The target was the small subunit of nitrite reductase [NAD(P)H] from Pseudomonadota.

Target sequence: MTEWKPICRVDDIPVLGSRRVARPQGLDVAIFRNDSGGVFALLDRCPHKGGPLSQGIVFGTHVACPMHNWTIGLCDGQAAAPDEGCTPKFAVKVEDGVVLLDAQELATVATDLTRPVAGPARRVSVA

Starting nanobody, numbered sequentially along its chain: EVQLVESGGGVVQPGGSLRLSCVASRIIVSLHFMAWYRQTPGNQRDWLATILNNGKIVYADSVKGRFTVSRDNAKNTVYLQMNSLRPEDTALYYCRDFNAKYWGQGTLVTVSS

A model of the two together, with the target as the first chain:
């Protein structure tokens, strides 16, 4: 059973915008809100060159990274063709206007800052 | 203020085609993210496609393969080419500037069955 951690209210997230969530350990998480009521969460790091997706332009179900306009799907963290790569997605639930994230993902995903966490969808070097 | 003026709407039979235009003033469309939306009565506006300032285009799944966005920078105009139209495409179609968050007034497309 998933342990859900309350993070913020939906109304704290600008429409077609985002809110950064800092963690005690790990890279920031970006929570996005589109203009059709969707709420999404990705690691706040573009797979191209690590730009902060939270500063990107949200449209439809995508966000365009501010550095080079790589377009990342909010539902799955995948770069839209012809770009390649992905960034970690965080499961999101909304209850009574409150945004909740999976506590285990928050504790484990991209929490080791000595390891690569986003990039092309191919192998990641561990050396 | 930014003004976006849509045109090209009309009545068309199923299977037909229309090309919509969005002419902008007081912005340069090639420097902005420009989008097409549509709205049926009693519903929120649905996103259809966005053209980024670098020319990349992202489509909603519901219109991929049938709708094509293009841009004419000399005319400061964004187009929506709609092919294989269906009765469910009947809607008021809007152009939007994402950077300045402005909307056009819309152009009506009716696809009669």
């Amino acid at each position: 059973m998933t342990e859900w951690k309350p993070i913020c209210r939906v109304d704290d997230i600008p429409v077609l915008g985002s809110r950064r969530v800092a963690r005690p350990q790990g890279l920031d998480v970006a929570i996005f809100r589109n203009d059709s009521g969707g709420v999404f969460a990705l690691l706040d790091r573009c797979p191209h060159k690590g730009g902060p997706l939270s500063q990107g332009i949200v449209f439809g179900t995508h966000v365009a990274c501010p550095m080079h306009n790589w377009t990342i799907g909010l539902c799955d963290g995948q770069a839209a063709a012809p770009d390649e790569g992905c960034t970690p997605k965080f499961a999101v639930k909304v209850e009574d206007g409150v945004v909740l994230l999976d506590a285990q993902e928050l504790a484990t995903v991209a929490t080791d800052l000595t390891r690569p966490v986003a990039g092309p969808a191919r192998r990641v070097s561990v050396a | 203020e930014v003004q976006l003026v849509e045109s090209g709407g009309g009545v068309v039979q199923p299977g037909g085609s229309l090309r919509l235009s969005c002419v902008a003033s007081r912005i340069i469309v090639s420097l902005h993210f420009m989008a097409w939306y549509r709205q049926t009565p009693g519903n929120q506006r649905d996103w259809l496609a966005t053209i980024l300032n670098n020319g990349k285009i992202v489509y909603a799944d519901s219109v991929k393969g049938r709708f094509t966005v293009s841009r004419d920078n000399a005319k400061n105009t964004v187009y929506l080419q709609m092919n294989s139209l269906r009765p469910e495409d009947t809607a008021l179609y809007y152009c939007r500037d994402f950077n300045a968050k402005y909307w056009g007034q819309g152009t009506l497309v009716t696809v009669s069955s």

All structures and binding effects described here were computed rather than measured, and they may be mistaken.

## Design 1: F33I/F98Y

The F33I/F98Y variant's predicted affinity sank below that of the incumbent, the starting nanobody. The binder's Phe33, in CDR1, had packed against target Ile57, Phe59, Ala64 and Asn69, while its Phe98, in CDR3, had covered target Leu16, Ile57 and Phe59. The variant could not be placed reliably. Removing one ring or adding a hydroxyl to the other may have spoiled the fit to this largely nonpolar patch.

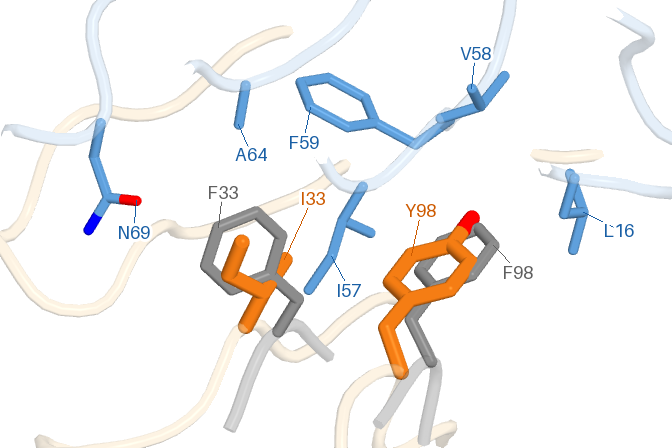
F33I/F98Y, with old side chains in gray, new ones in orange, and target residues including Leu16, Ile57 and Phe59 in blue. Here and below, any dashes link polar atoms that lie close in one sampled model; the text goes by what most predictions agree on, which may be fewer bonds.

## Design 2: K56R

K56R was predicted to leave binding about the same, and the incumbent stayed. Lys56, in the binder's CDR2, had formed a salt bridge with target Asp83. Arginine preserved the charge and the bridge and also leaned against target Pro82, an addition that brought no evident benefit in this setting.

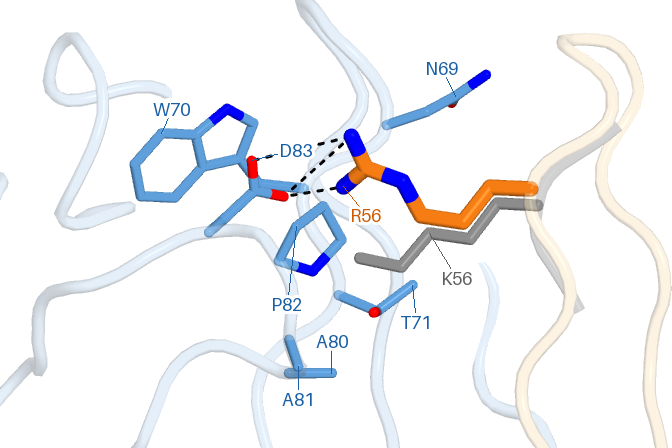
K56R beside target Pro82 and Asp83.

## Design 3: T50W/N54D

The binder's CDR2 was changed by T50W/N54D, and what followed was a large predicted impairment of binding. Its Thr50 had rested against target Phe59, whereas its Asn54 had only grazed target His68 and Asn69. No dependable model of the complex emerged. Crowding by the bulky tryptophan was a plausible cause, although the mutations were not separated.

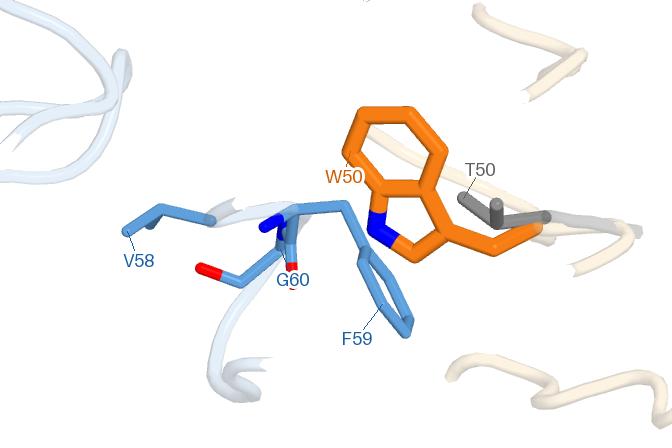
T50W near target Val58, Phe59 and Gly60, with the variant laid onto the earlier design's pose.

## Design 4: F33Y/F98D

The computed affinity of F33Y/F98D fell far below the incumbent's. Both binder phenylalanines had lain against target Ile57 and Phe59, and where their replacements sat was uncertain. Burying a charge without a partner is costly, so aspartate probably suited this surface poorly, but the tyrosine hydroxyl could also have contributed.

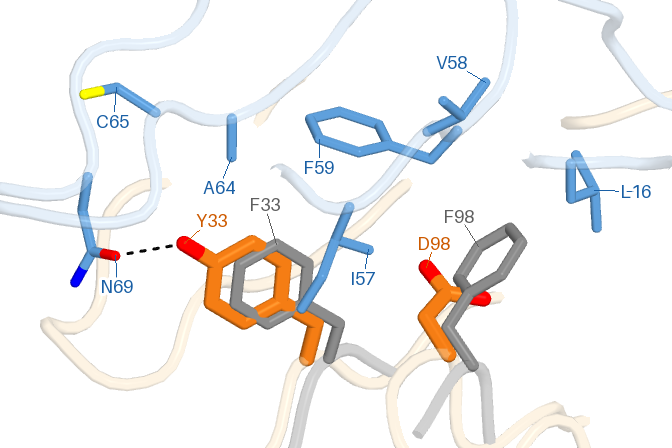
F33Y/F98D with target Leu16, Ile57, Phe59, Ala64 and Asn69.

## Design 5: T50I/V58T/F98W

T50I/V58T/F98W was expected to make the nanobody bind far worse. Each original side chain had touched target Phe59, and the binder's Val58, in CDR2, had also reached target His62 and Thr71. Added bulk at positions 50 and 98, or added polarity at 58, may have disturbed this cluster. Without a trustworthy structure, the cause remained open.

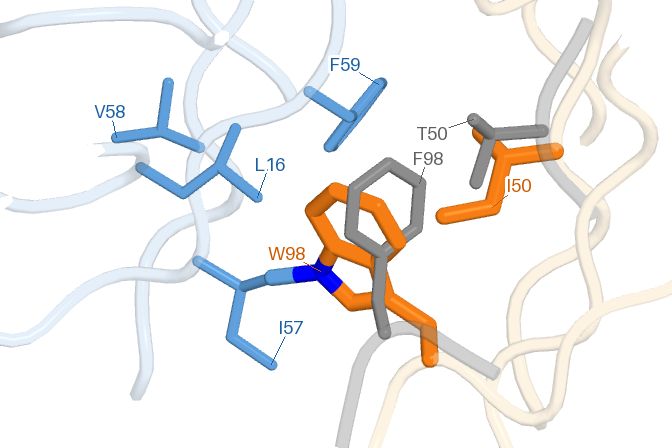
T50I and F98W around target Leu16, Ile57 and Phe59.

## Design 6: T50L

The binder received T50L alone, and its modelled binding suffered severely. Its Thr50 had packed against target Phe59, but the leucine variant found no convincing placement. This isolated mutation suggested that the site had little spare room or depended on threonine's particular shape and hydroxyl. A more hydrophobic residue need not fit better beside an aromatic ring.

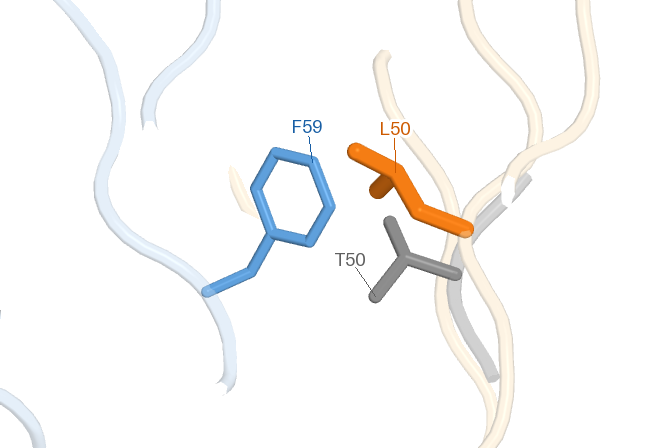
T50L next to target Phe59.

## Design 7: L52I/K56R/V58F

The predicted affinity of L52I/K56R/V58F rose above the incumbent's, and all three CDR2 mutations were carried forward. The binder's Arg56 kept the salt bridge to target Asp83 and added hydrogen bonds to the backbone of Ala80 and Ala81. Its Phe58 retained valine's contacts with target Phe59, His62 and Thr71 and extended to Ala80. Its Ile52 stayed on target Phe59 but gave up leucine's contact with Asn69.

Elsewhere, binder Trp47 lost its packing against target Phe59, and binder Arg96 its salt bridge to target Asp35. Since K56R alone had been neutral, the gain presumably required at least one of the other mutations.

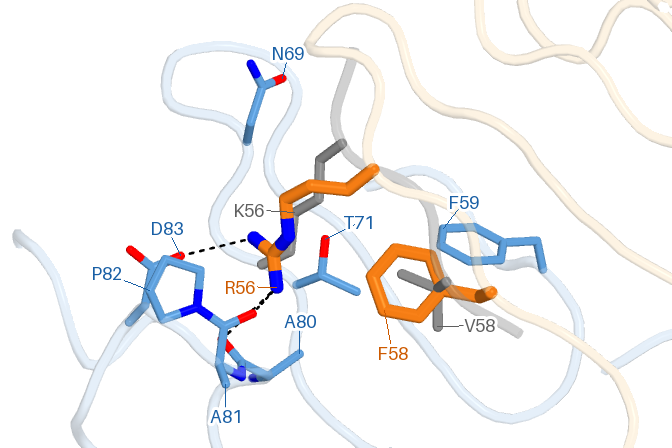
K56R and V58F with target Phe59, Thr71, Ala80, Ala81 and Asp83.

## Design 8: R96Y

R96Y was predicted to improve binding, and this design became the incumbent. Arg96, in the binder's CDR3, had by now only brushed target Leu16 and Asp35, and tyrosine merely brushed Leu16. These contacts did not explain the gain, though removing a charge that had lost its partner might have helped.

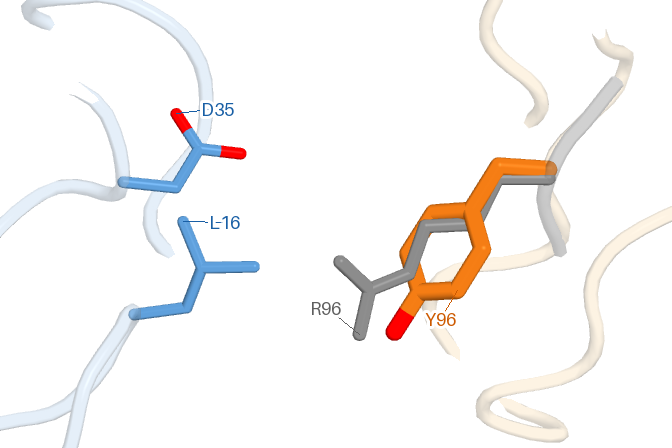
R96Y near target Leu16 and Asp35.

## Design 9: N53P/N54D

The binder's CDR2 was altered by N53P/N54D. Computed binding strengthened, and both mutations joined the incumbent. Binder Asn53 had hydrogen-bonded to target Asn69, which proline scarcely reached, and position 54 went from a faint touch on the same residue to no persistent contact. The contacts therefore offered no explanation. Proline restricts the backbone and may have steadied the loop, but its effect was not separated from that of aspartate.

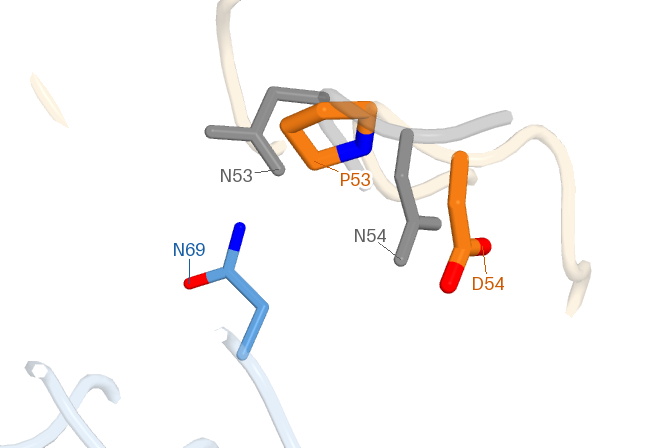
N53P/N54D beside target Asn69.

## Design 10: P53N/R56K/Y96R

The P53N/R56K/Y96R variant's modelled affinity dropped far below the incumbent's. Binder Asn53 regained its hydrogen bond to target Asn69, and binder Arg96 skimmed target Leu16 and Asp35, where tyrosine had no lasting contact. However, the binder's Arg56 had been holding target Ala80, Ala81, Pro82 and Asp83, and lysine made only glancing contacts with that loop. Binder Phe98 also left target Leu16. These losses apparently outweighed the restored bond.

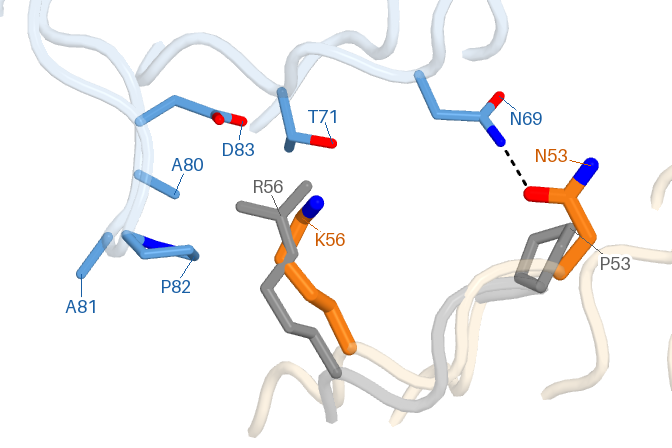
P53N and R56K with target Asn69 and the loop from Ala80 to Asp83.

## Design 11: F33L/R56Q/F58I

F33L/R56Q/F58I made predicted binding far worse. Binder Leu33 kept target Ile57 and Phe59 but lost Ala64 and Asn69, and binder Ile58 fell short of target Ala80. Of arginine's contacts, glutamine retained only hydrogen bonding to the backbone of target Ala81. Binder Ile52 also came off target Phe59. The smaller side chains seemed to cover too little surface, although none could be blamed individually.

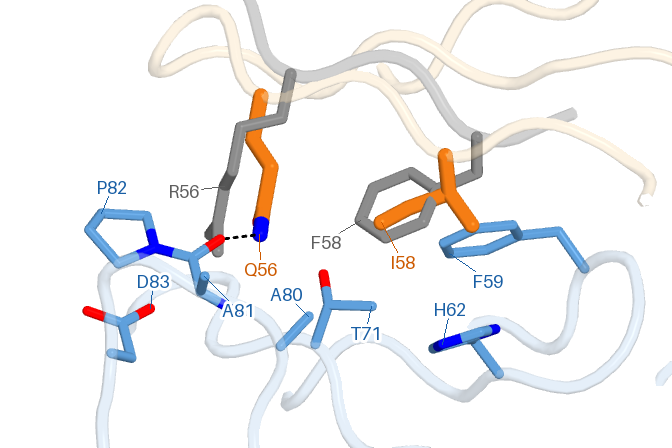
R56Q and F58I facing target Phe59, His62, Ala80, Ala81 and Asp83.

## Design 12: R56M

The binder was changed by R56M, and a large loss of computed binding followed. Methionine lay against target Ala80 and Pro82 but could reproduce neither arginine's backbone hydrogen bonds nor its salt bridge to Asp83. This implied that the target loop called for a charged, hydrogen-bonding tip as well as a long side chain.

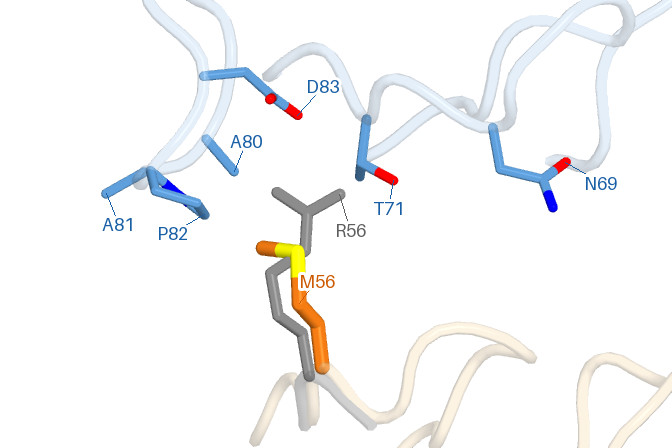
R56M beside target Ala80, Ala81, Pro82 and Asp83.

## Design 13: P53L/F98R/N99G

The expected affinity of P53L/F98R/N99G fell below the incumbent's. Binder Arg98 still packed against target Leu16 and Ile57 and gained hydrogen bonds to the backbone of target Leu16 and Val58, but lost phenylalanine's contact with Phe59. Binder Leu53, like proline, hardly met target Asn69, and binder Phe33 no longer packed there. Glycine removed asparagine's light touch on target Ile57. The new polar bonds perhaps failed to repay the lost packing and greater loop flexibility.

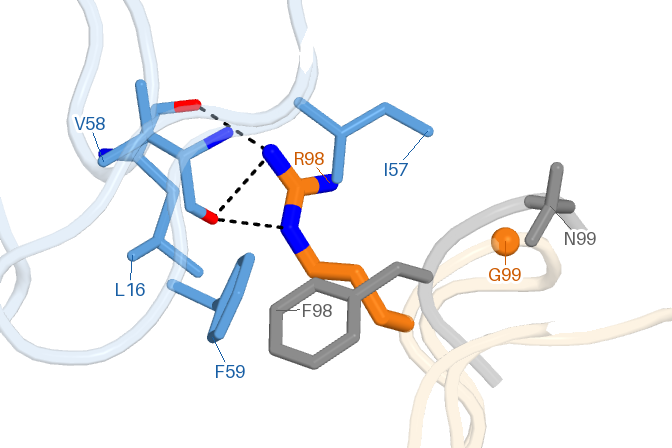
F98R and N99G with target Leu16, Ile57, Val58 and Phe59.

## Design 14: T50I/N99Y

T50I/N99Y was predicted to weaken binding greatly. Binder Ile50 met target Phe59 as threonine had, and binder Tyr99 turned a marginal contact with target Ile57 into real packing. The losses lay elsewhere: binder Ile52 parted from target Phe59, and binder Phe98 from target Leu16. One or both larger side chains may have displaced their neighbours.

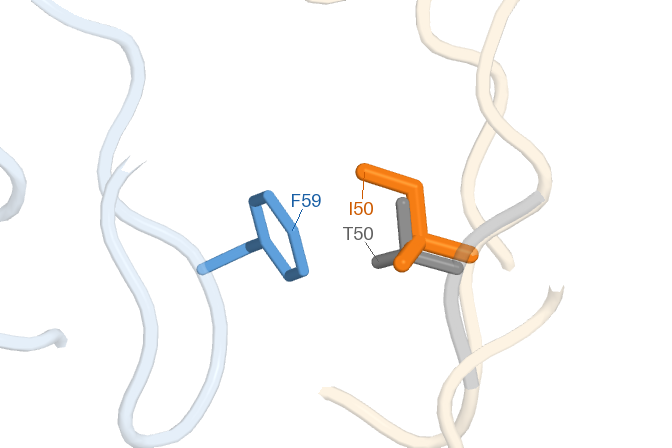
T50I against target Phe59.

## Design 15: F58V/F98P

The binder was given F58V/F98P, and its modelled binding was heavily impaired. Valine lost the ring's reach to target Ala80, while proline kept target Ile57 but neither Leu16 nor Phe59. Binder Tyr37, Ile52 and Arg56 lost interactions with target Asp35, Phe59 and Ala80, respectively. New contacts from framework Tyr37, Gln44 and Trp47 to target Gly60, Ser36 and His62 suggested that the binder had shifted without making up for the missing rings.

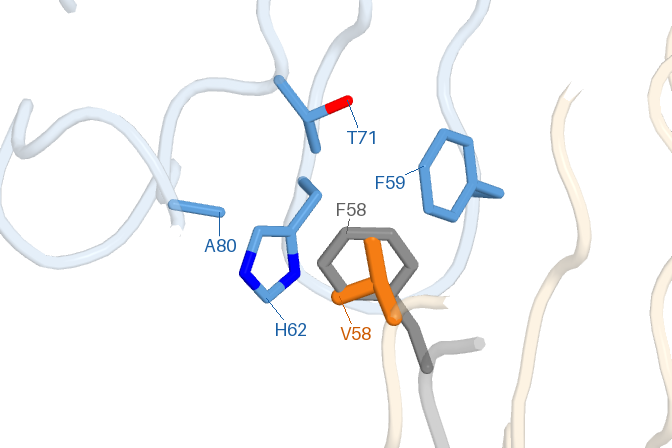
F58V among target Phe59, His62, Thr71 and Ala80.

## Design 16: R56Y/F58N

The R56Y/F58N variant's computed affinity sank far below the incumbent's, and its bound arrangement could not be established. Tyrosine lacked the charge that binder Arg56 had offered target Asp83, and asparagine lacked the broad nonpolar face that binder Phe58 had laid on target Phe59, His62, Thr71 and Ala80. Either deficit could have mattered.

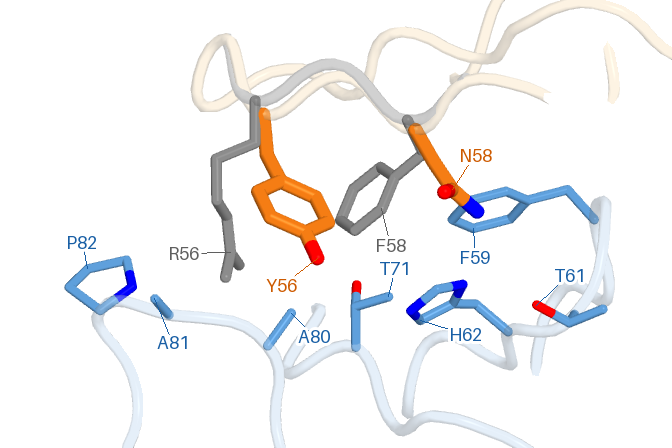
R56Y/F58N near target Phe59, His62, Thr71 and Ala80, with the variant superposed on the earlier design's pose.

## Design 17: R56K

R56K was expected to make the nanobody bind worse. Lysine maintained the salt bridge to target Asp83 and the packing against Pro82, but lost the hydrogen bonds to the backbone of Ala80 and Ala81. Arginine's branched guanidinium group can donate hydrogen bonds in several directions, which probably explained its advantage here. Consistent with this, arginine had lacked those backbone bonds in design 2 and had merely matched lysine.

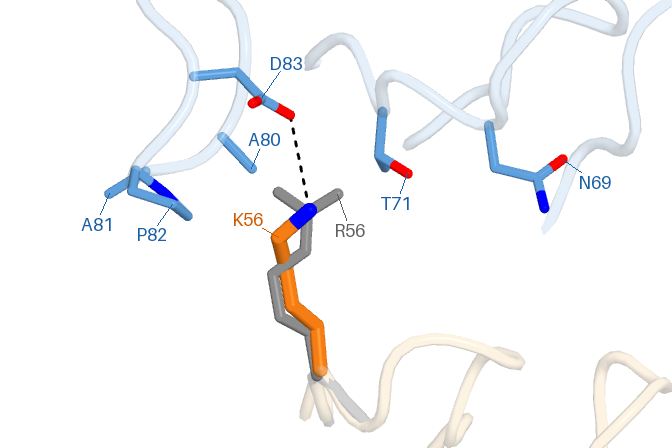
R56K alongside target Ala80, Ala81, Pro82 and Asp83.

## Design 18: R56N/F58W

The binder was modified by R56N/F58W, and predicted binding declined sharply. Tryptophan kept target Phe59, His62 and Thr71 and added a hydrogen bond to His62, but lost Ala80. The short asparagine replaced arginine's whole network with a faint touch on target Ala81. That loss was the likelier cause, given the other results at binder position 56, but tryptophan was not tested alone.

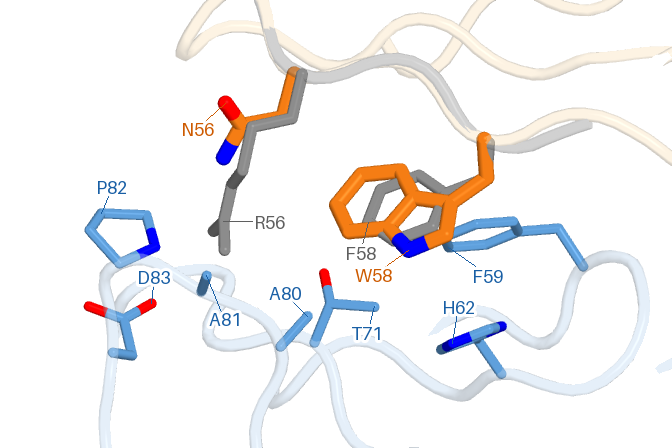
R56N/F58W with target Phe59, His62, Thr71, Ala81 and Asp83.

## Design 19: F33N/T50S/F98A

The modelled affinity of F33N/T50S/F98A fell far below the incumbent's, and no reliable complex was obtained. All three original binder residues had pressed on target Phe59, and the rings had also covered Ile57. Shrinking them together probably removed too much nonpolar surface, though the effect of serine itself remained unknown.

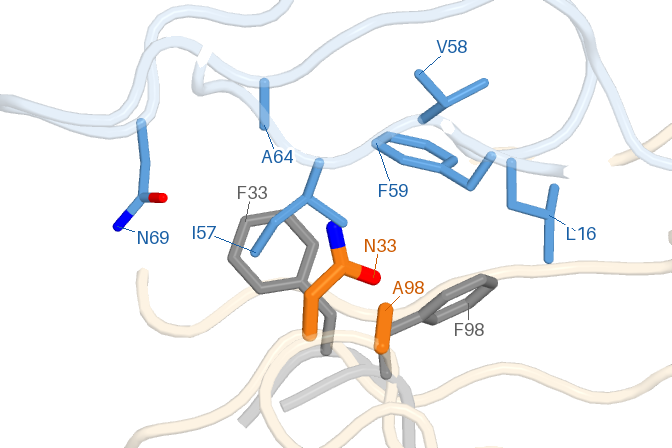
F33N and F98A opposite target Leu16, Ile57, Phe59 and Ala64.

## The resulting binder

The best design overall was design 9, which carried L52I/N53P/N54D/K56R/V58F/R96Y. It was predicted to bind far better than the starting nanobody, and its interface was modelled with confidence.

Final sequence: EVQLVESGGGVVQPGGSLRLSCVASRIIVSLHFMAWYRQTPGNQRDWLATIIPDGRIFYADSVKGRFTVSRDNAKNTVYLQMNSLRPEDTALYYCYDFNAKYWGQGTLVTVSS

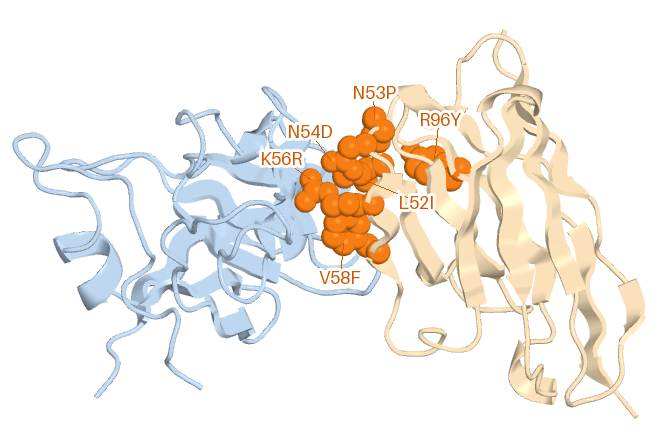
The whole final complex, with the target in pale blue, the binder in pale orange, and side chains that differ from the start as orange spheres.

The predictions favored a binder that enclosed target Phe59 and the neighbouring strand surface in closely fitting, mostly nonpolar side chains. Binder Phe33, Phe58 and Phe98 supplied broad rings, supported by Trp47, Thr50 and Ile52, while framework Tyr37 hydrogen-bonded to target Asp35. At binder position 56 they favored arginine, which could pair with target Asp83, lie against Pro82 and bond to the backbone of Ala80 and Ala81 at once. Binder Tyr96 and the Pro53/Asp54 pair were also favored, although they made little direct contact.

The predictions argued against enlarging binder Thr50, and against exchanging Arg56 for a neutral residue or even lysine once its backbone bonds had formed. Every design that replaced one of the three binder phenylalanines also fared worse, though always with other mutations present. What the models rewarded at this site was aromatic cover around target Phe59, a compact threonine beside it, and an arginine reaching into the adjacent loop.